Scientist: The target is a response regulatory domain-containing protein from Chloroflexota, possibly just one domain of it. The site is a patch of helices and neighbouring strands, and the binder is a nanobody.

The target sequence is: MENYPRNAVLIYCKYDDTLGEAQSVLEKTGYIVSVACTFDGAMDLIRSTDFHYVLIDESVESVDQKYLVSESRRCNPDAAVILFNAVESILTRFRHARS

The starting nanobody is: QVQLVESGGGLVQAGGSLRLSCAASGNSFRIKDMGWYRQTPGSQRELVATIGGVGSPNAGNTNYVDSVKGRFTISGDNAKNTVYLQMSSLKPEDTAVYYCNLLVVDEGTYTLNDYWGQGTQVTVSS

Predicted structure:
């Protein structure tokens, strides 16, 4: 029970072309990464997958952030929804487990 | 952990006024957005009003559902971590359970959480 892996990650960002390095690093670390570039795409993925981490670009509208938090927690009560402002923030957080 | 305490609901005659309050308590958080939502039985919870939190890109910006514009005013008191909804010219169709909502960021982890109050009943009789 306690050994269930917590490795599913959603990255929601309006701009996909800057995330390749972050996605590659996370996947090499052992995470299963999904990327969404639209709100509806993110919500569809959240409803179909039990993500343990949902990473949201902080430029996303606050109302959309609210919906993403609510739906992520409904689908997986242990989900962490985390803001990021740059690829470096993702790398720092997940590579070193520090912020 | 953030806790929300709502107050101010009740029974009021059409044309009357009520002021809802929602006080937030807790440590190490920044409020990104504050708001009031309402719900009637059998319906989805709907937005009533929001106001942007201090330190967010939309600080102080308000948004209202069309049906309450000109009648309701959302405001905040950052020193008390409190959001208010002043409701005026109340109509029977405003009858609902009103919920306070806060979207917060944990400053240590950058984790987003939304918190909801327990709800307060507003009943407007004709």
């Amino acid at each position: 029970m306690e050994n269930y892996p917590r490795n599913a990650v959603l990255i929601y960002c309006k701009y996909d072309d800057t995330l390749g390095e972050a996605q590659s690093v996370l996947e090499k670390t052992g995470y299963i990464v999904s990327v969404a570039c639209t709100f509806d795409g993110a919500m569809d993925l959240i409803r179909s997958t039990d993500f343990h981490y949902v990473l949201i670009d902080e430029s996303v509208e606050s109302v959309d952030q609210k919906y993403l938090v609510s739906e992520s927690r409904r689908c997986n009560p242990d989900a962490a929804v985390i803001l990021f402002n740059a690829v470096e923030s993702i790398l720092t957080r997940f590579r070193h487990a520090r912020s | 952990q953030v806790q929300l305490v709502e107050s101010g609901g009740g029974l009021v005659q059409a044309g009357g006024s009520l002021r809802l309050s929602c006080a937030a308590s807790g440590n190490s958080f920044r409020i990104k957005d504050m708001g009031w939502y309402r719900q009637t039985p059998g319906s989805q919870r709907e937005l009533v009003a929001t106001i942007g939190g201090v330190g967010s890109p939309n600080a102080g910006n308000t948004n209202y559902v069309d049906s309450v514009k000109g009648r309701f005013t959302i405001s905040g008191d950052n020193a008390k971590n409190t959001v208010y909804l002043q409701m005026s010219s109340l109509k029977p169709e405003d009858t609902a359970v009103y919920y306070c909502n806060l979207l917060v960021v944990d400053e240590g982890t950058y984790t987003l959480n939304d918190y909801w109050g327990q709800g307060t009943q507003v009943t407007v009789s004709s």

How do they meet?

Colleague: The binder's CDR3 loop pairs its backbone with target strand residues V81 and L83, and touches K66, V69, R73 and R93 on the helices. CDR1 rests against target S62 and L83. Numbering is sequential along each chain, not an antibody scheme. All structures and binding effects here are computed, and would need experiments to confirm them.

Scientist: Each step makes swaps in the current lead, the best binder so far. Is the N101G variant a poorer binder than the starting design?

Colleague: Yes, it is predicted to be poorer. N101 in CDR3 hydrogen-bonds to target K66 and packs against it. Glycine removes that side chain, which may explain why no reliable bound arrangement emerges. N101 stays.

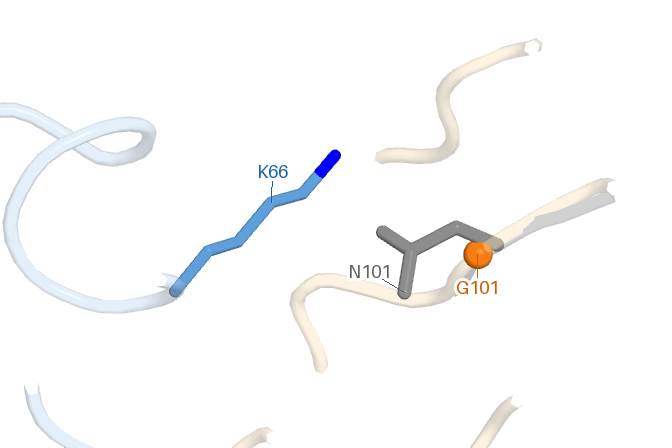
N101G laid onto the earlier design's pose beside target K66, with the old side chain gray, the new residue orange and target residues blue. Here and below, any dashes link polar atoms that lie close in one sampled model; the description keeps to bonds found in a majority of the models.

Scientist: Does D33N do anything to binding at all?

Colleague: Yes, it strengthens predicted binding. D33 in CDR1 only rests against target S62, while asparagine keeps that contact and adds a hydrogen bond to it. A neutral amide, able to donate as well as accept, may suit this spot better. D33N joins the current lead.

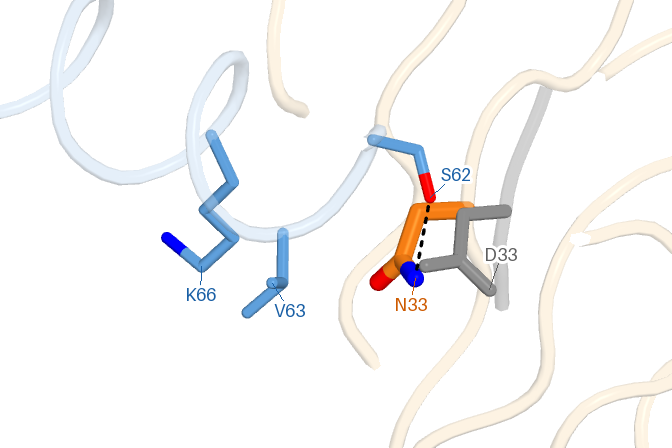
D33N with target S62, V63 and K66.

Scientist: What is your verdict on T111V: a help, a hindrance, or neither?

Colleague: A predicted help, so it is kept. Threonine only grazes target R73, V81 and I82, and valine does likewise while also brushing A97. These contacts explain little, though valine's liking for extended backbones may contribute.

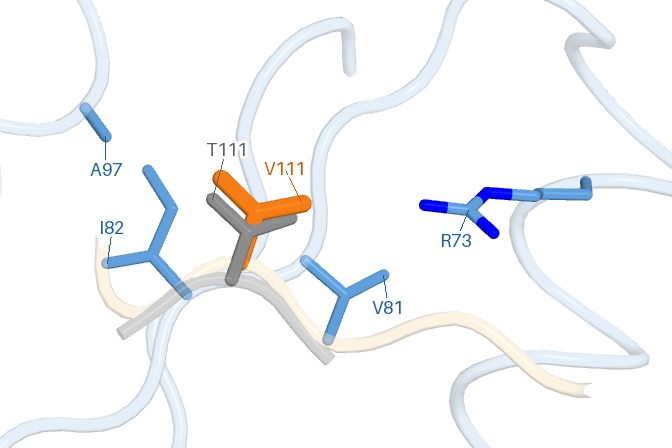
T111V with target R73, V81, I82 and A97.

Scientist: Should G108E/L112F/D114Y be considered a downgrade from the current lead?

Colleague: Yes, a large predicted downgrade. E108 gains a backbone hydrogen bond to target H96, and F112 spreads onto more of the target, including I56 and I82. But Y114 trades a salt bridge with target K66 and a hydrogen bond to S70 for simple packing on K66, and binder positions 112 and 113 lose their bonds to target R73. The polar losses may outweigh the added packing, though no single swap can be blamed.

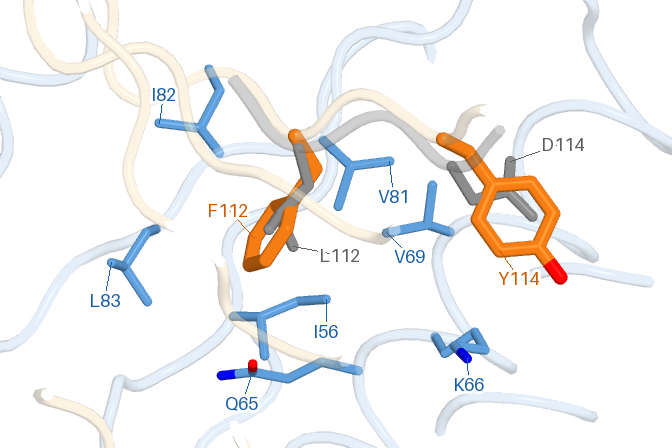
L112F/D114Y with target I56, K66, V69, V81, I82 and L83.

Scientist: What would you expect if K32N/N101Y/L112M were applied?

Colleague: Expect weaker binding, likely. Y101 still lies against target K66, and M112 keeps leucine's backbone bonds. N32 bonds to target Q65 but gives up lysine's salt bridge with E58, backbone bond to S62 and packing on L83. Binder N33 also loses its bond to S62, and D114 its bridge to K66. The cause could lie in any of these swaps.

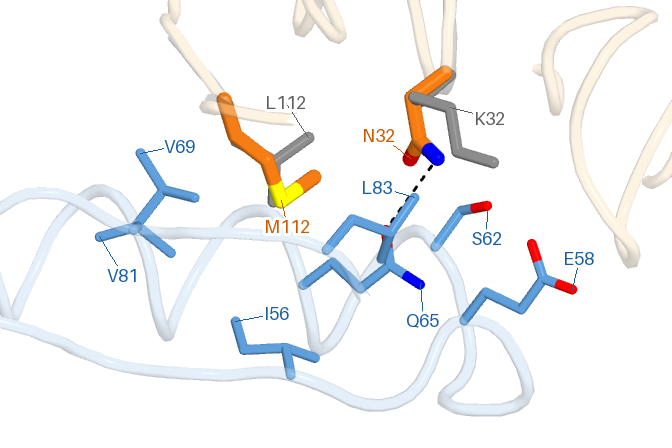
K32N/L112M with target E58, S62, Q65, V69, V81 and L83.

Scientist: Would V111W hurt the binder's grip?

Colleague: Yes, it would greatly weaken predicted binding. Valine sits lightly beside target R73, V81, I82 and A97, whereas the tryptophan variant cannot be placed with confidence. Its bulky ring may disturb the backbone pairing made by binder Y110 and L112 on either side.

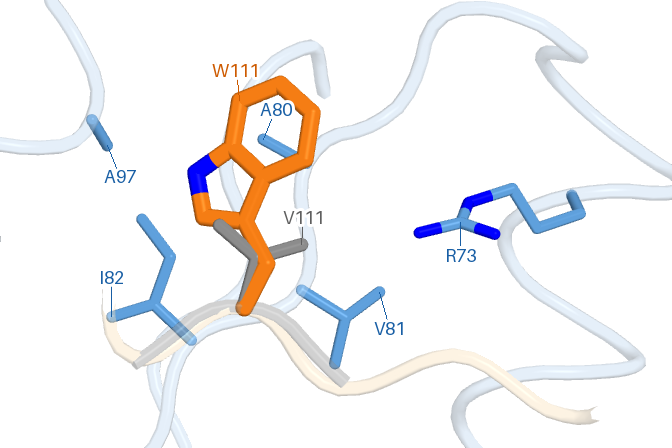
V111W with target R73, A80, V81, I82 and A97.

Scientist: Is the L112I variant a poorer binder than the current lead?

Colleague: Yes, far poorer in the predictions. Isoleucine still touches target V69 and L83 and keeps the backbone bonds to R73 and V81, so its own contacts don't explain the drop. Elsewhere, binder K32 and N33 lose their bonds to target S62, and binder V105 comes off L83. Branching next to the backbone may shift how the nanobody sits.

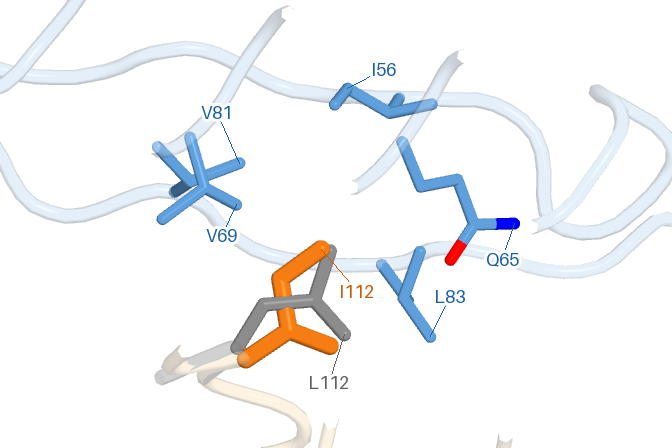
L112I with target I56, Q65, V69, V81 and L83.

Scientist: Does V54D do anything to binding?

Colleague: Yes, it strengthens computed binding, and joins D33N and T111V in the current lead. Neither valine nor aspartate at this CDR2 position makes lasting contact with the target, so the contacts leave the gain unexplained.

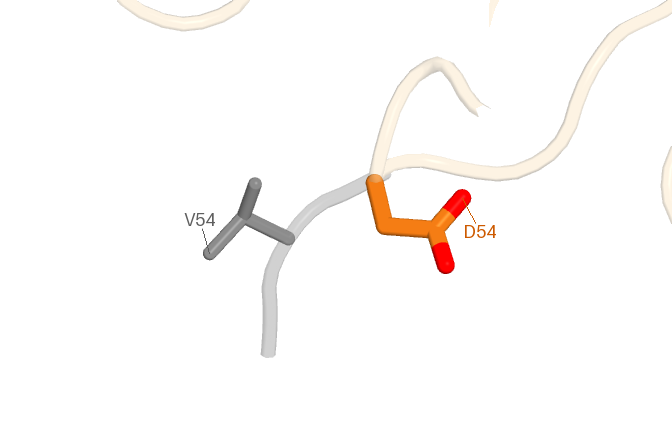
V54D, with no target residue near enough to draw.

Scientist: Could you give me your verdict on G52D: help, hindrance, or neither?

Colleague: Neither, really, as predicted binding is about the same. G52 in CDR2 hardly reaches target S62, and aspartate forms a hydrogen bond to it. The cost of pulling a charge away from water may cancel that gain. G52 stays.

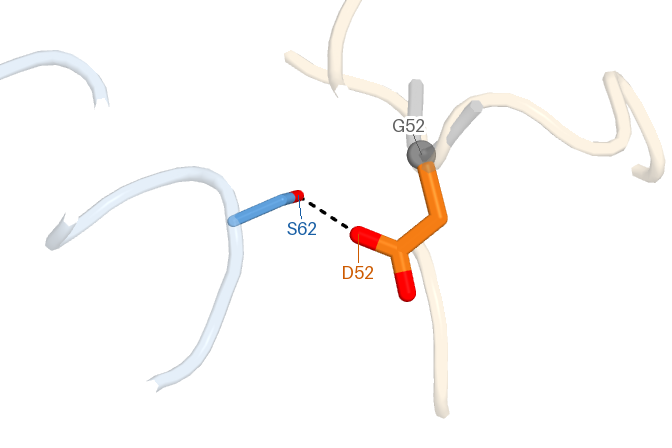
G52D with target S62.

Scientist: I would like to know whether K32Y/N33Y/N113Y counts as a downgrade.

Colleague: Yes, a severe one by prediction, with no dependable bound structure. In the current lead, K32 engages target E58, S62 and L83, N33 bonds to S62, and N113 bonds to R73. Large rings may not fit these mostly polar contacts, but this step cannot show which matters most.

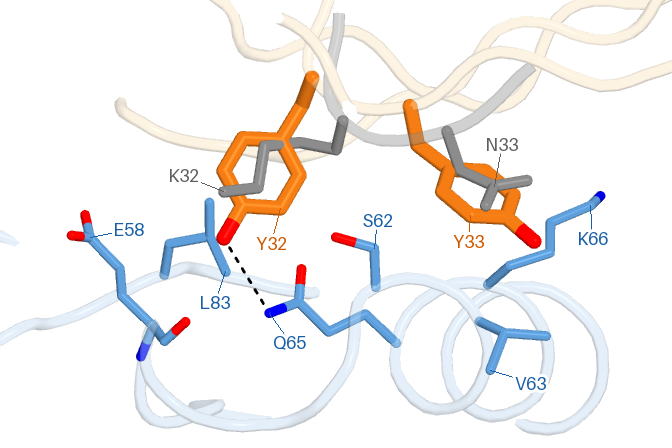
K32Y/N33Y with target E58, S62, V63, Q65, K66 and L83.

Scientist: What would you expect from L112D?

Colleague: Expect much weaker binding. Leucine nestles among target V69, V81 and L83, and with aspartate no convincing complex is found. The likely reason is that a charged group gives up its water to enter this hydrophobic patch and gets little back.

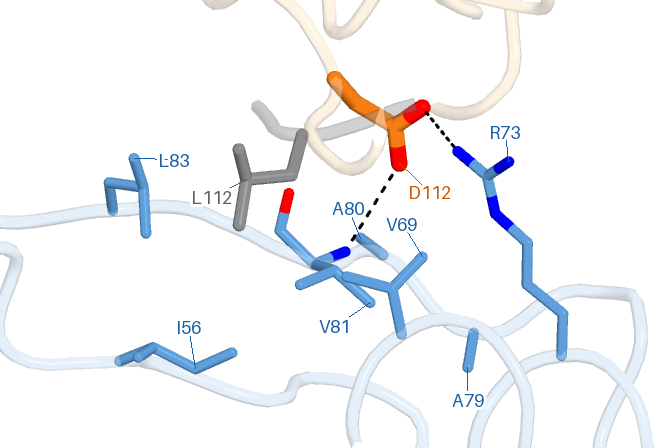
L112D with target I56, V69, R73, V81 and L83.

Scientist: Would K32S/Y110W/L112W hurt the grip on the target?

Colleague: Yes, modelled binding falls sharply, and the binder's placement becomes uncertain. Serine is probably too short for K32's reach to target E58. Y110 and L112 pair with the backbone of target L83 and V81, and tryptophans might crowd that pairing. These effects cannot be separated here.

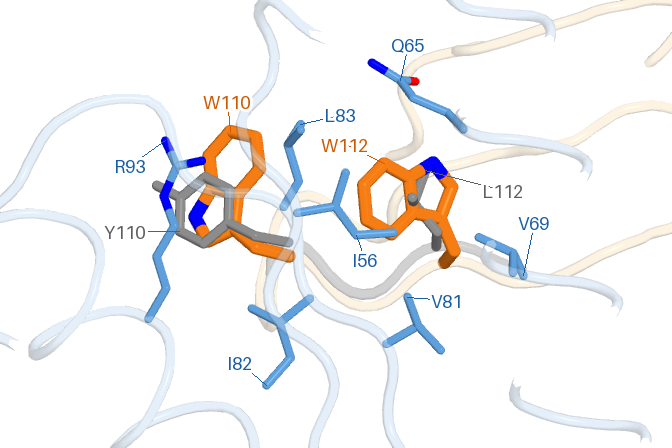
Y110W/L112W with target V69, V81, I82, L83 and R93.

Scientist: Is V105M/Y110Q/D114V a poorer binder than the current lead?

Colleague: Yes, it is computed to be poorer. M105 touches target L83 as valine does, and Q110 keeps tyrosine's contacts while adding a hydrogen bond to R93. V114, however, replaces the salt bridge to target K66 with packing on K66 and V69, and binder R30 and K32 lose their bridges to E58. New bonds from binder N33 and N101 to K66 apparently don't compensate, though the responsible swap is unclear.

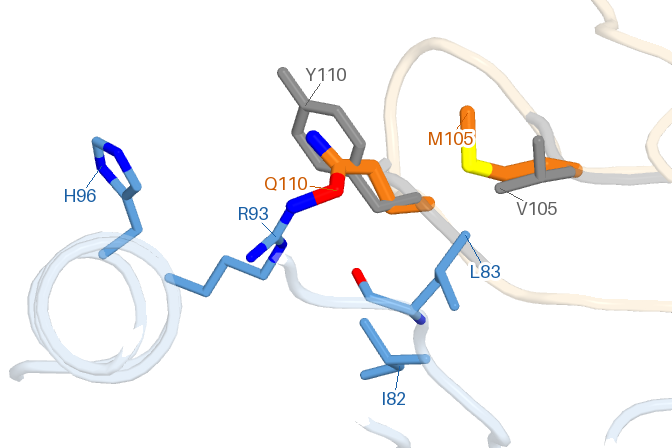
V105M/Y110Q with target I82, L83, R93 and H96.

Scientist: Does L103I change binding at all?

Colleague: Yes, it weakens predicted binding. L103 in CDR3 lies across target Q65, K66 and V69. Isoleucine keeps K66 and V69 but loses Q65, although binder N101 gains a bond to K66. Leucine, branching farther out, seems to cover this helix better.

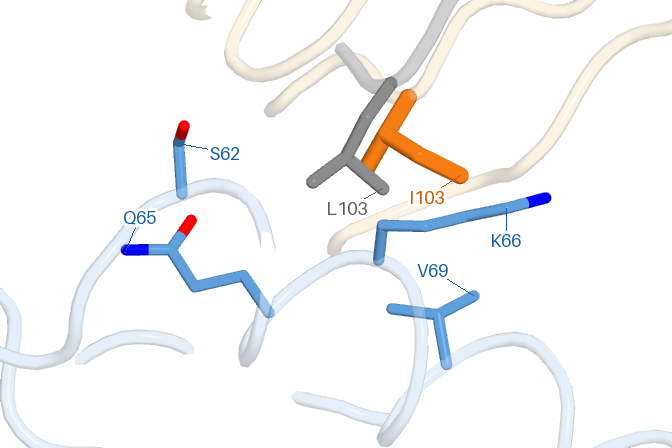
L103I with target S62, Q65, K66 and V69.

Scientist: And your verdict on L103Y/L112P/N113Q: a help, a hindrance, or neither?

Colleague: A major predicted hindrance. Y103 gains a hydrogen bond to target Q65 but leaves V69, and Q113 loses asparagine's bond to R73. P112 still fills the hydrophobic patch but no longer pairs with the backbone of target V81, consistent with proline lacking an amide hydrogen. Any of the three could contribute.

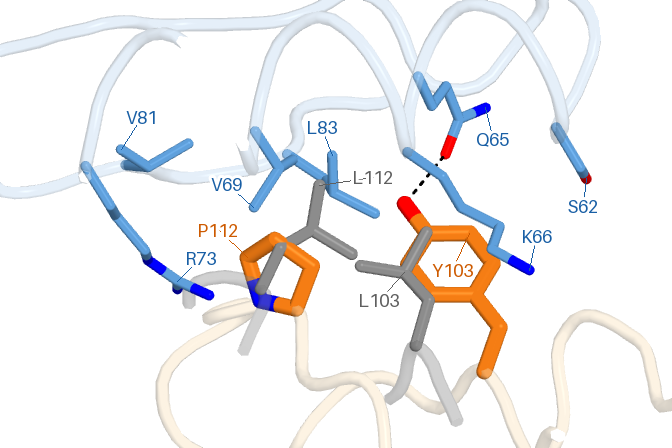
L103Y/L112P with target S62, Q65, K66, V69, R73, V81 and L83.

Scientist: Should K32H be considered a downgrade?

Colleague: Yes, a large computed downgrade. Histidine bonds to target Q65, but lysine's salt bridge with E58, backbone bond to S62 and packing on L83 all go. The rigid ring may seat CDR1 less well, though which loss matters is uncertain.

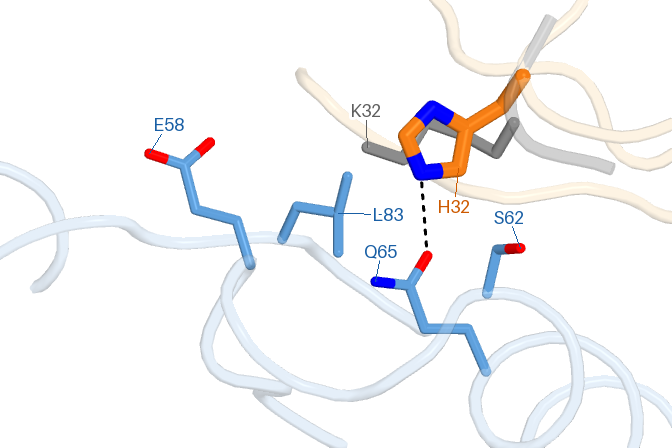
K32H with target E58, S62, Q65 and L83.

Scientist: What would you expect if N101R were applied?

Colleague: Expect far weaker binding. Arginine touches target K66, as asparagine does, and adds a hydrogen bond to S70. But it puts a positive charge beside that lysine, and binder D114 loses its salt bridge there. Repulsion is a plausible cause.

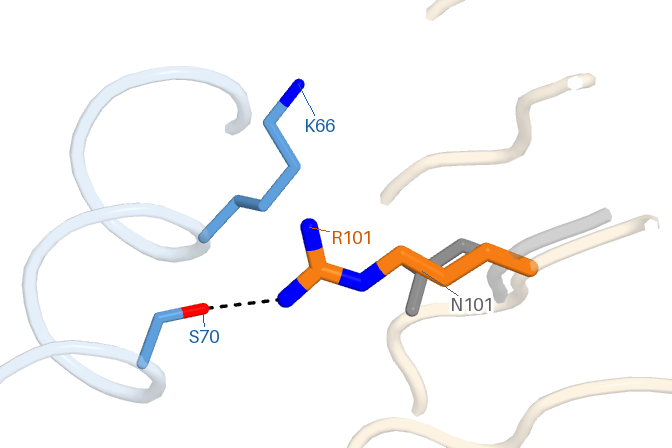
N101R with target K66 and S70.

Scientist: Would N33D hurt the binder's grip?

Colleague: Yes, restoring aspartate greatly weakens predicted binding. It forms a salt bridge with target K66, yet binder positions 32 and 33 both lose their hydrogen bonds to S62, and L103 slips off target V69. Together with D33N, this suggests that bonding to S62 is worth more here than the extra charge pair.

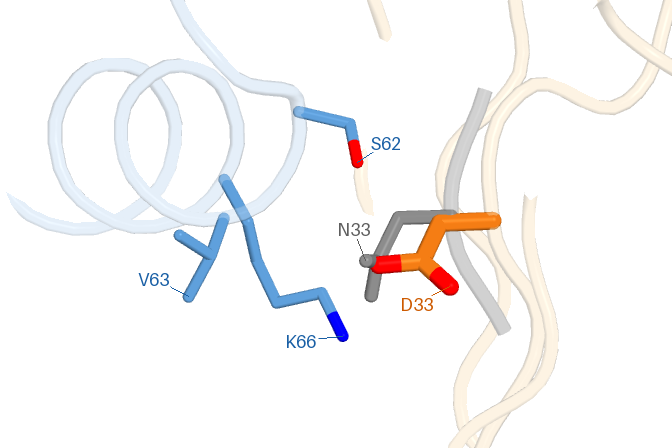
N33D with target S62, V63 and K66.

Scientist: Is K32Q/N33H/Y110F a poorer binder than the current lead?

Colleague: No, it is predicted to be better, and all three swaps are kept. Q32 gives up target E58 and L83, but retains the backbone bond to S62 and adds a hydrogen bond to Q65. H33 keeps its bond to S62 and extends its packing to V63 and K66. F110 stays paired with target L83 but no longer leans on R93. Binder N101 and T109 gain bonds to K66 and R93 respectively, while R30 loses its bridge to E58. A closer fit along the helix may outweigh the lost salt bridges, but no one swap can take the credit.

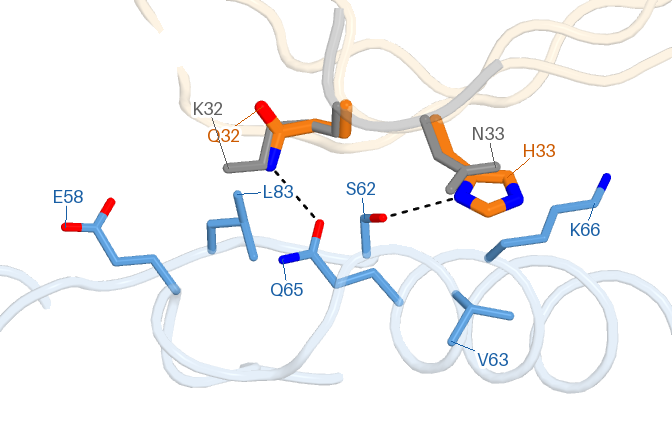
K32Q/N33H with target E58, S62, V63, Q65, K66 and L83.

Scientist: Which design is best overall?

Colleague: The one carrying K32Q/N33H/V54D/Y110F/T111V relative to the start. It is predicted to bind far better than the starting nanobody, with a confidently modelled interface.

Its sequence is: QVQLVESGGGLVQAGGSLRLSCAASGNSFRIQHMGWYRQTPGSQRELVATIGGDGSPNAGNTNYVDSVKGRFTISGDNAKNTVYLQMSSLKPEDTAVYYCNLLVVDEGTFVLNDYWGQGTQVTVSS

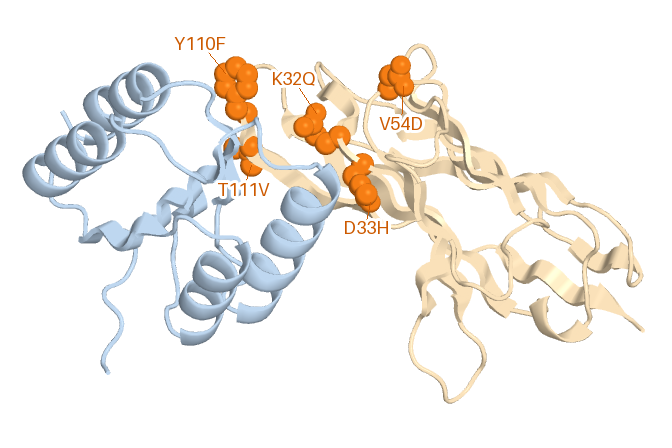
The whole final complex, with the target pale blue, the binder pale orange and side chains that differ from the start as orange spheres.

Scientist: So what does this target want from a binder?

Colleague: The predictions favor a CDR3 whose positions 110 and 112 pair with the backbone of target L83 and V81. They favor phenylalanine or tyrosine at 110, a compact valine at 111, and leucine at 112 against target V69, V81 and L83. Binder V105 also covers L83, and L103 lies over Q65, K66 and V69.

Around that core, they favor polar partners: binder N101 and a negative D114 for target K66, N113 for R73, and a backbone bond from T109 to R93. In CDR1, they favor keeping both bonds to target S62, with a flexible glutamine or lysine at 32 and histidine or asparagine at 33. Aspartate at 54 helps for no visible reason.

They disfavor glycine or arginine at 101, aspartate at 33 or 112, histidine at 32, tryptophan at 111, and even isoleucine for leucine at 103 or 112. An added hydrogen bond or salt bridge does not guarantee better predicted binding, especially when it displaces existing contacts.